# An antibody Fv against a thiamine-binding domain protein

The target was a bacterial protein containing a thiamine-binding protein domain. Its site was a largely helical surface that mixed charged, polar and aliphatic side chains. All complexes described here were modeled, and all binding outcomes were predicted from them rather than measured.

Target sequence: MLVLFSTFPVDKGESLSSEVARVIQLIDDSGLNYQTTAMGTLIEGEWDQVMALVKQCHMALRQSSRRVYTRLTIDDREGAKDQLTGKVASIETRLGKGIRK

Starting Fv: VH: EVQLQESGPSLVKPSQTLSLTCSVTGDSNTRGTYSWIRKFPGNKLEYMGYIFFDGLAVYHPSLKSRISITRDTSKNQYYLQLNSVTTEDTATYYCARRQNGYWGQGTSVTVSS VL: DIVLTQSPATLSVTPGDSVSLSCRASQSVSNFLHWYQQKSHESPRLLIKYASKLLSGIPSRFSGSGSGTDFTLSINSVETEDFGMYFCQQALYTPRTFGGGTKLEIK

Predicted complex (target, then binder):
Amino acid sequence: MLVLFSTFPVDKGESLSSEVARVIQLIDDSGLNYQTTAMGTLIEGEWDQVMALVKQCHMALRQSSRRVYTRLTIDDREGAKDQLTGKVASIETRLGKGIRK
Amino acid sequence: EVQLQESGPSLVKPSQTLSLTCSVTGDSNTRGTYSWIRKFPGNKLEYMGYIFFDGLAVYHPSLKSRISITRDTSKNQYYLQLNSVTTEDTATYYCARRQNGYWGQGTSVTVSS
Amino acid sequence: DIVLTQSPATLSVTPGDSVSLSCRASQSVSNFLHWYQQKSHESPRLLIKYASKLLSGIPSRFSGSGSGTDFTLSINSVETEDFGMYFCQQALYTPRTFGGGTKLEIK
């Protein structure tokens, strides 16, 4: 299962760097494959793994914020594995060169 | 190699505040997350809480009213403060790097009058 | 909080025996279950992460299996240095919690 995940407090100003770093630290600690992008973090894992991680991240922000906004986009395809590496490699093969990540 | 060492008093009187220090050496990752865990007599382990690199701490709900975990990044030290201790807080206290499971040697604390 | 129930509480064996230690979670923790060993007068030592991933430097006689609620630590041909306490830890939900431990002792 591949998930695009973003979560952030909505009761803070525009300076969210510490909050984003906390969330990334929790994702890194989970041991799941992930890739941070400008639009959020791509996470690969099983349903229960990803949903528990999402809860951890959301609730960590709720300790310091009254309101937290969380978005999930889920691509759940039977039998799919290594989608993060495979998707990037497929694009690089079609372009005939490495892409900037 | 990451090394962690707990230090503080070995004896604390009931109703006082327990204060412990975790000194960390050899950690090239300055954005680590550190935990405090205690082991009671009878081998029961309790995960007390942890602290992010930016100073936000997350606590076990049962301790939330009397625990404080803080840090000093310039000294690479992490602190545990537990208020209003009782004899039930007698335990060996460990600090640990949360990401890779390295634990300190532990420090034994007895709460007794 | 997630309760982890370890069984048996004590397991008495002779060196050379093969053993299995059980850890059962009160709800699914997926594969976010770790195994620690603690010998007398030592700090806990992480043996296995994520149910089955053996850490570098840990003897291959150790293995882990399971997912969801039921987990097993297996030791194939116990050696004298293996005696001590074994704890499981769930790392999926906050707070992280530990099992009550299994004491592996010489018969």
């Amino acid at each position: 299962m591949l998930v695009l995940f973003s979560t952030f407090p909505v009761d803070k100003g525009e300076s969210l760097s510490s909050e984003v770093a906390r969330v990334i630290q929790l994702i890194d600690d989970s041991g799941l494959n992930y890739q941070t992008t400008a639009m959020g973090t791509l996470i690969e894992g099983e349903w229960d793994q990803v949903m528990a991680l999402v809860k951890q991240c959301h609730m960590a922000l709720r300790q310091s914020s009254r309101r937290v906004y969380t978005r999930l986009t889920i691509d759940d395809r039977e039998g799919a594995k290594d989608q993060l590496t495979g998707k990037v490699a497929s694009i690089e093969t079609r372009l005939g060169k490495g892409i900037r990540k | 190699e990451v090394q962690l060492q707990e230090s503080g008093p070995s004896l604390v009187k009931p109703s006082q505040t327990l204060s412990l220090t975790c000194s960390v050496t050899g950690d090239s990752n300055t954005r680590g997350t550190y935990s405090w865990i205690r082991k009671f007599p009878g081998n029961k382990l309790e995960y007390m809480g942890y602290i992010f690199f930016d100073g936000l701490a997350v606590y076990h709900p049962s301790l939330k009213s009397r625990i404080s975990i803080t840090r000093d990044t310039s000294k690479n030290q992490y602190y545990l403060q537990l208020n209003s201790v009782t004899t039930e807080d007698t335990a060996t206290y460990y600090c640990a790097r949360r990401q890779n499971g390295y634990w300190g040697q532990g420090t034994s604390v007895t709460v007794s009058s | 909080d997630i309760v982890l129930t370890q069984s048996p509480a004590t397991l008495s064996v002779t060196p050379g025996d093969s053993v299995s230690l059980s850890c059962r979670a009160s709800q699914s923790v997926s594969n976010f279950l770790h195994w620690y060993q603690q010998k007398s007068h030592e700090s806990p030592r992480l043996l296995i992460k994520y149910a089955s991933k053996l850490l570098s430097g840990i003897p291959s006689r150790f293995s882990g299996s399971g997912s969801g609620t039921d987990f097993t630590l297996s030791i194939n041909s116990v050696e004298t240095e293996d005696f001590g306490m074994y704890f499981c830890q769930q790392a999926l939900y906050t707070p992280r919690t530990f099992g009550g431990g299994t004491k592996l002792e010489i018969k």

Residues were numbered sequentially along each chain, with the binder's marked heavy or light. In each round, a script made a pair of mutations in the running best.

## Heavy CDR3 and the surrounding loops

Round 1 introduced heavy Thr33→Asn and heavy Gln99→Glu, and the starting design remained the better predicted binder. Both original residues lay against or near target Asp29. The variant could not be placed reliably, but glutamate may have been repelled by that aspartate.

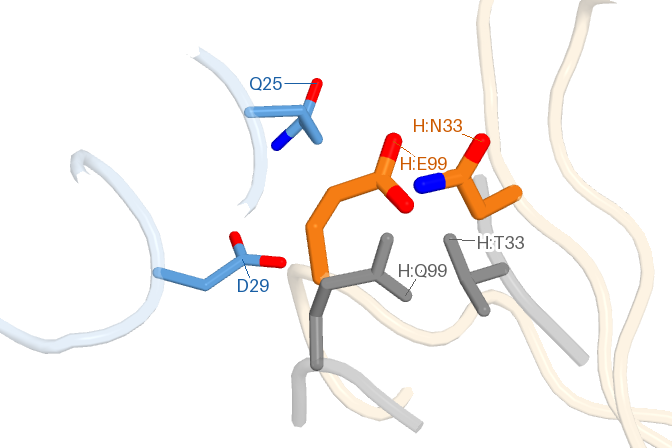
Heavy Gln99→Glu and Thr33→Asn near target Gln25 and Asp29, with old side chains gray, new ones orange and target residues blue. Only one of the repeated predictions is pictured each time, with dashes for its possible hydrogen bonds; only those that persist from model to model count as bonds in the text.

In round 2, heavy Leu56→Ile with heavy Gln99→Arg appeared to boost predicted binding, and both were carried forward. Isoleucine kept leucine's contact with target Arg22. Heavy position 99 traded packing against target Asp29 for a salt bridge to Asp28, while heavy Arg31 and Thr33 gained hydrogen bonds to target Gln25. Matching this acidic patch with a positive charge plausibly contributed.

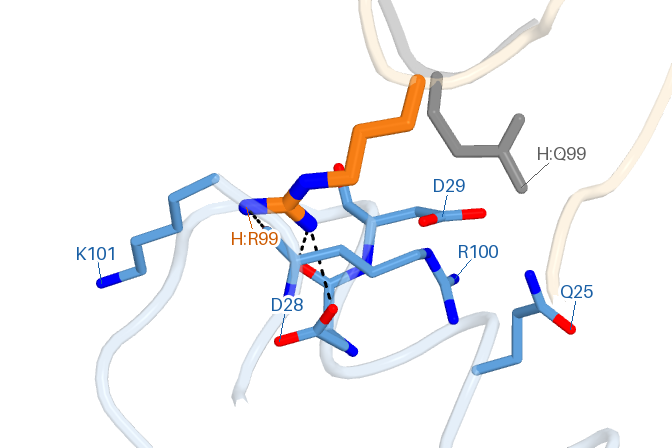
Heavy Gln99→Arg with target Gln25, Asp28, Asp29, Arg100 and Lys101.

The round 3 variant, heavy Arg99→Gly with light Ser30→Tyr, was predicted to lower affinity and was dropped. Its binding geometry was uncertain. Glycine could not retain the salt bridge to target Asp28, and the bulky tyrosine replaced a serine that had hydrogen-bonded to target Gln49.

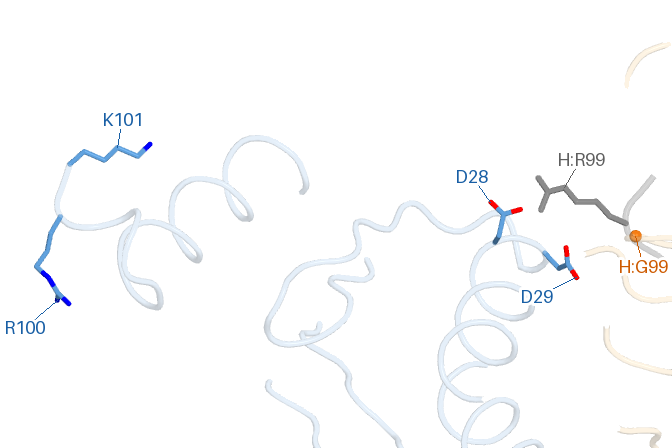
Heavy Arg99→Gly with target Asp28, Asp29, Arg100 and Lys101.

## The aromatic pair in heavy CDR2

Round 4 tested heavy Phe52→Tyr and heavy Phe53→Tyr, and the running best was predicted to bind far better. Heavy Phe52 had rested against target Arg22 and Leu26, and heavy Phe53 against target Ala21 and Arg22. No dependable complex emerged, perhaps because the added hydroxyls were costly to bury.

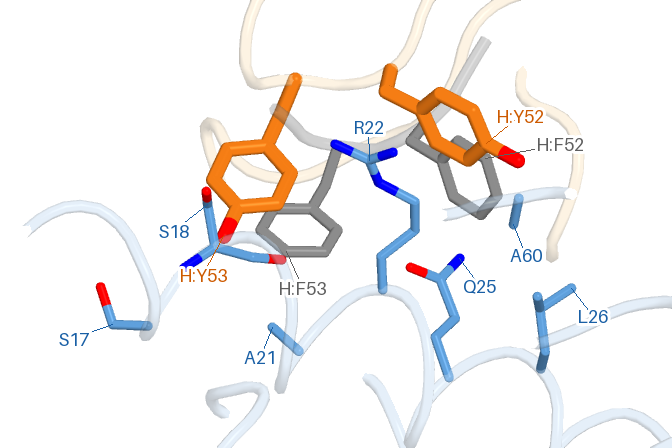
Heavy Phe52→Tyr and Phe53→Tyr among target residues including Ala21, Arg22 and Leu26.

In round 5, heavy Phe52→Leu with heavy Phe53→Met appeared to compromise predicted binding severely. The discarded variant had no well-defined placement. Because both replacements were hydrophobic, the result suggested that ring size or flatness mattered at one or both positions.

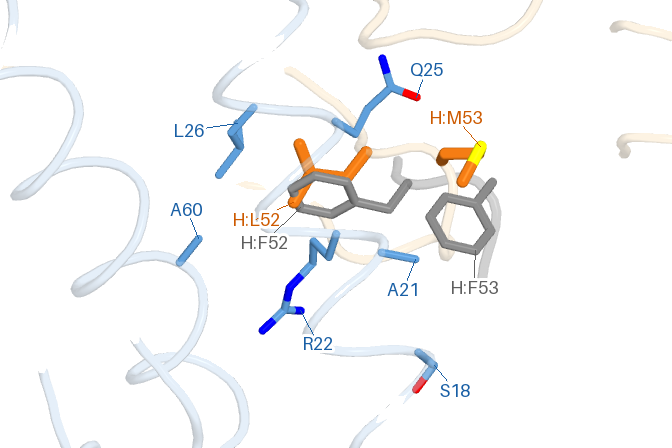
Heavy Phe52→Leu and Phe53→Met beside target residues including Ala21, Arg22 and Leu26.

## The CDR1 and CDR2 loops of both chains

The round 6 variant, heavy Thr33→Leu with light Phe32→Asn, was predicted to enhance affinity greatly and became the running best. Threonine's hydrogen bond to target Gln25 gave way to leucine packing across Gln25, Leu26 and Asp29. The light-chain phenylalanine had lain against target Ser30 and Gln49, whereas asparagine only grazed Ala52.

Target Gln25 now bonded to the backbones of heavy Gly32 and Phe53 instead of heavy Arg31. Heavy Arg98 gained packing against target Asp29, while heavy Val58 lost its contact with target Gln63 and light Ser30 its bond to target Gln49. Leucine may have filled the surface better, and the smaller light-chain residue may have let the Fv settle, but their effects were not separated.

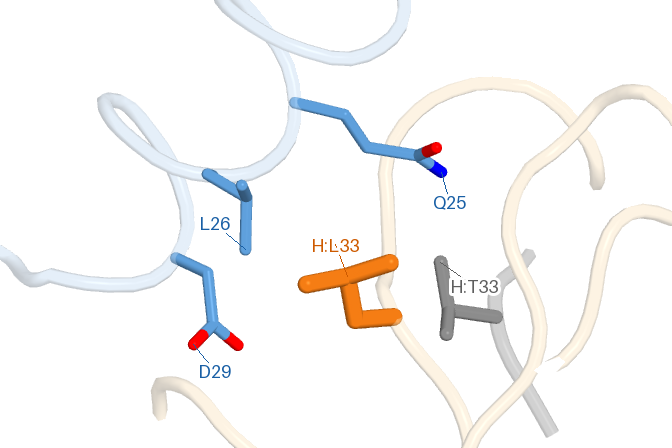
Heavy Thr33→Leu with target Gln25, Leu26 and Asp29.

Round 7 paired heavy Gly32→Ser with heavy Asp54→Ser, and the running best was by far the stronger predicted binder. Glycine's backbone had bonded to target Gln25, and aspartate had formed a salt bridge with target Arg22. Losing that charge pair was a plausible cause, although the variant gave no trustworthy structure.

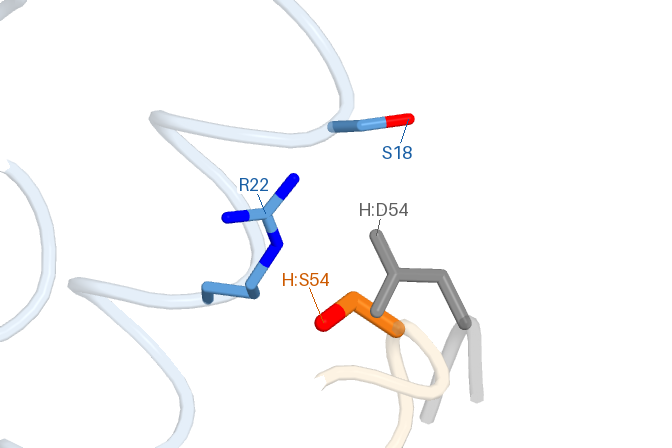
Heavy Asp54→Ser near target Ser18 and Arg22, with the variant superimposed on the earlier design's pose.

In round 8, heavy Arg31→Ser with light Ser30→Ala appeared neutral for predicted binding, and neither was kept. Arginine had only brushed target Gln25 and Asp28, whereas its replacement made a backbone hydrogen bond to Gln25. Light Ala30 preserved packing against target Asp48 but lost a hydrogen bond to it. Neither original side chain seemed essential.

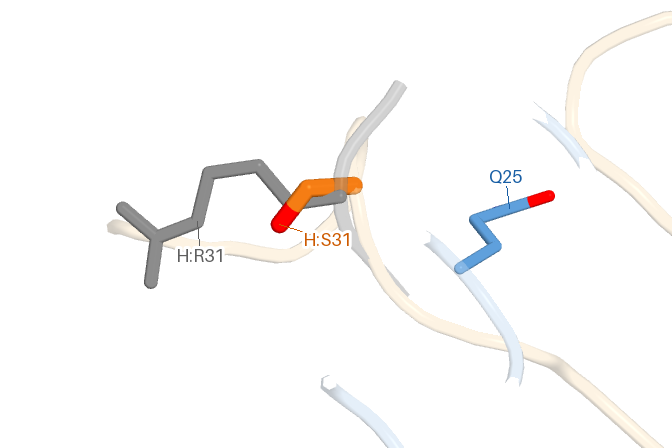
Heavy Arg31→Ser beside target Gln25.

The round 9 variant, heavy Leu33→Phe with heavy Phe52→Met, was predicted to lower affinity sharply and was set aside. Both original residues had contacted target Gln25 and Leu26, and their replacements could not be located with confidence. Enlarging one while making the other flexible may have spoiled their shared fit.

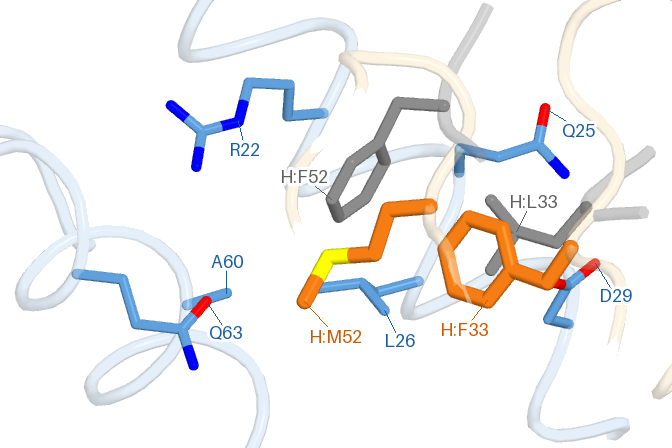
Heavy Leu33→Phe and Phe52→Met among target residues including Arg22, Gln25, Leu26 and Asp29.

Round 10 combined heavy Gly32→Arg with the CDR3 mutation heavy Arg97→Asp, and neither design was the clearly better predicted binder, so the running best stood. Heavy position 32 kept its backbone bond to target Gln25, and heavy position 97 lost only a marginal contact with target Asp28. New contacts elsewhere, with target Gln25, Ala60 and Gln63, brought no evident net benefit.

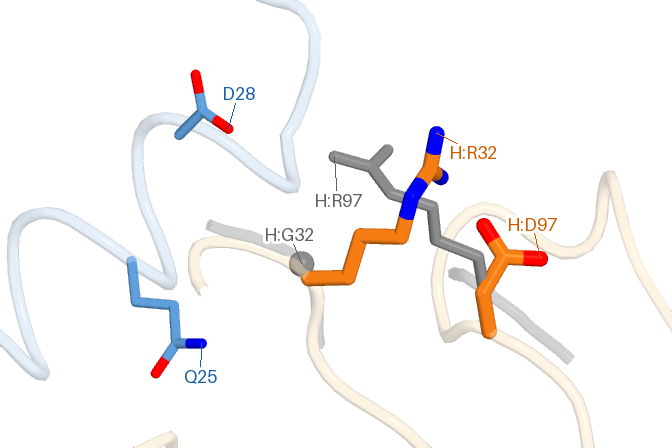
Heavy Gly32→Arg and Arg97→Asp with target Gln25 and Asp28.

In round 11, heavy Asp54→Glu with light Tyr50→Lys appeared to weaken predicted binding greatly, and both were rejected. The Fv adopted a different pose, in which glutamate hydrogen-bonded to target Gln56 instead of pairing with Arg22. Tyrosine had bonded to the target Ser30 backbone and leaned on Gln49, whereas lysine merely skimmed target Leu32 and Tyr34. Conserving the acidic charge was not enough in this pairing.

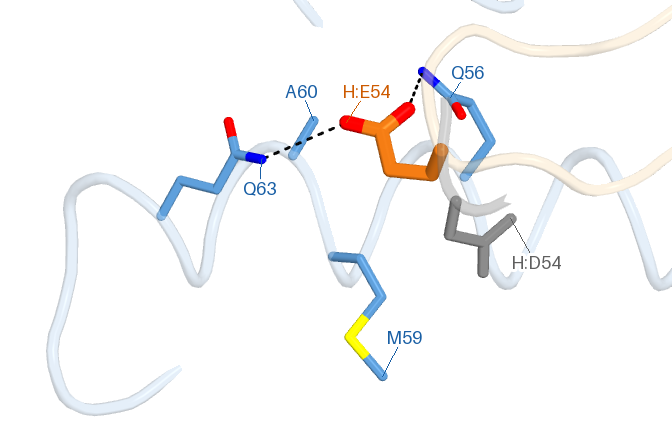
Heavy Asp54→Glu near target Gln56, Met59, Ala60 and Gln63, with the old binder superimposed on the new pose.

The round 12 variant, heavy Phe52→Lys with light Asn31→Tyr, had much lower predicted affinity and was discarded. No reliable arrangement was found. The asparagine had scarcely reached target Asp48 and Gln49, so the likelier problem was replacing a packed ring with a positive charge beside target Arg22.

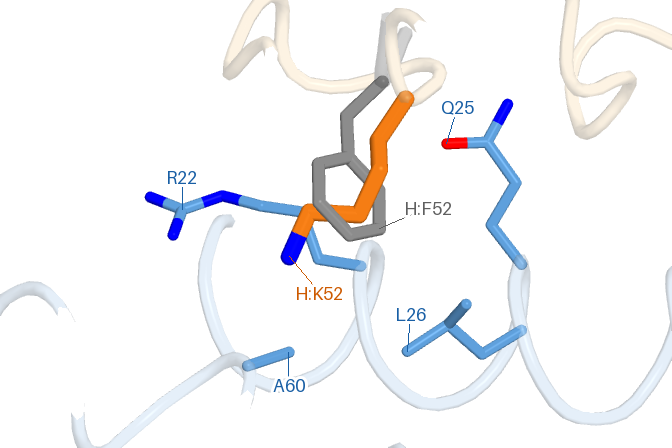
Heavy Phe52→Lys near target Arg22, Gln25, Leu26 and Ala60, overlaid on the earlier design's pose.

Round 13 tested heavy Phe53→Trp and heavy Asp54→His, and the running best remained much the better predicted binder. Phenylalanine had fitted along target Ser18, Ala21, Arg22 and Gln25, next to the aspartate's salt bridge. The variant's contacts were unresolved, but tryptophan may have crowded the helix, and histidine offered target Arg22 no negative charge.

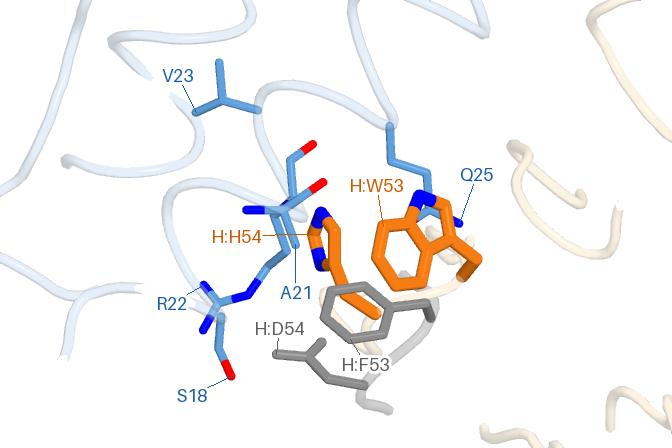
Heavy Phe53→Trp and Asp54→His near target Ser18, Ala21, Arg22, Val23 and Gln25, overlaid on the earlier design's pose.

In round 14, heavy Gly32→Ala with light Asn31→Thr appeared to boost predicted binding, and both were carried forward. Threonine turned a glancing contact with target Gln49 into a hydrogen bond. Alanine lost glycine's backbone bond to target Gln25, but heavy Arg31 supplied one. Heavy Phe52 also reached target Ala60, and the heavy Ala57 backbone bonded to target Gln63. These heavy-chain gains had also arisen in neutral round 10, which hinted at a contribution from threonine.

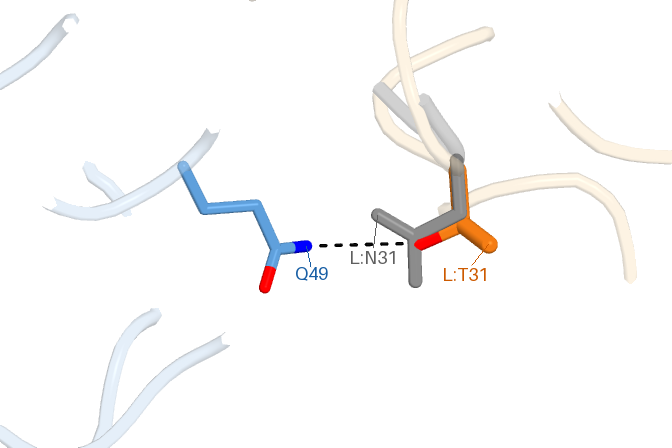
Light Asn31→Thr beside target Gln49, with the old binder superimposed on the new pose.

The round 15 variant, heavy Phe52→Glu with light Asn32→Thr, was predicted to lower affinity steeply and was dropped. It yielded no credible pose. Glutamate probably suited the nonpolar surface of target Leu26 and Ala60 poorly despite nearby Arg22, and asparagine's hydrogen bond to target Gln49 may also have been lost.

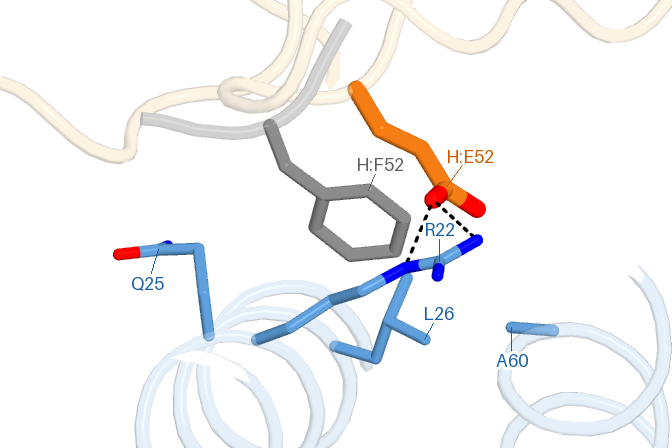
Heavy Phe52→Glu with target Arg22, Gln25, Leu26 and Ala60.

## Light CDR1 and CDR3

Round 16 introduced light Ser28→Thr and light Tyr93→Val, and the running best was the better predicted binder. Serine had grazed target Asp48 and tyrosine had covered Ala52, but neither replacement held a steady contact. Light Asn32 lost its bond to target Gln49, and light Leu92 its packing against target Asp48 and Gln49. These losses apparently outweighed new contacts from light Ser30 and Tyr50.

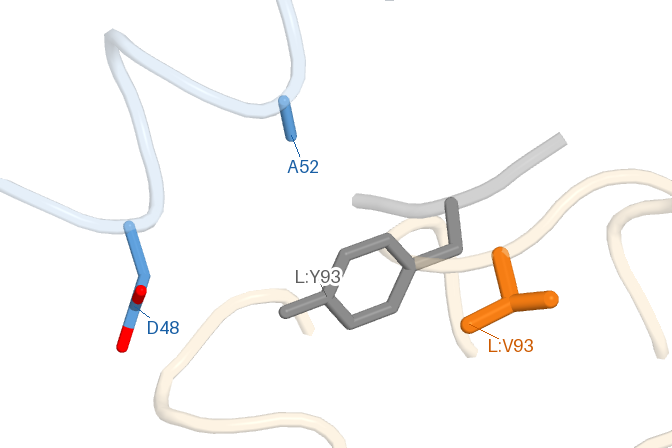
Light Tyr93→Val with target Asp48 and Ala52.

## The whole interface

The best design overall came from round 14 and was predicted to bind far better than the start. It carried heavy Gly32→Ala, Thr33→Leu, Leu56→Ile and Gln99→Arg, with light Asn31→Thr and Phe32→Asn.

Final Fv: VH: EVQLQESGPSLVKPSQTLSLTCSVTGDSNTRALYSWIRKFPGNKLEYMGYIFFDGIAVYHPSLKSRISITRDTSKNQYYLQLNSVTTEDTATYYCARRRNGYWGQGTSVTVSS VL: DIVLTQSPATLSVTPGDSVSLSCRASQSVSTNLHWYQQKSHESPRLLIKYASKLLSGIPSRFSGSGSGTDFTLSINSVETEDFGMYFCQQALYTPRTFGGGTKLEIK

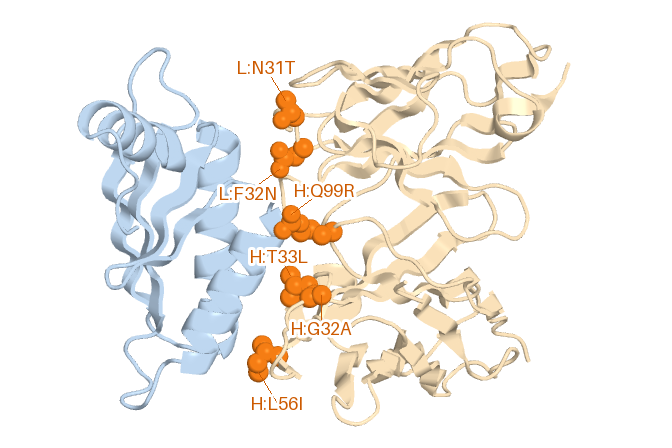
The final complex, with the target pale blue, the binder pale orange and side chains that differ from the start as orange spheres.

Because mutations came in pairs, preferences at single positions remained inferences. Along the target helix from Ser18 to Asp29, the predictions favored a hydrophobic center of heavy Leu33, Phe52 and Phe53. Complementary charges flanked it, with heavy Asp54 facing target Arg22, heavy Arg99 facing target Asp28, and heavy Arg98 and light Arg96 facing target Asp29. On the light chain, they favored small polar residues at positions 31 and 32 to hydrogen-bond with target Gln49, and larger packing residues at 92 and 93 over target Ala52. Light Tyr50 added a hydrogen bond to the target Ser30 backbone.

Heavy positions 31 and 32, which bonded through their backbones, tolerated some variation. The predictions disfavored every pair that replaced heavy Phe52, Phe53 or Asp54, even conservatively, as well as those that put glutamate or glycine at heavy position 99 or replaced light Tyr50 or Tyr93.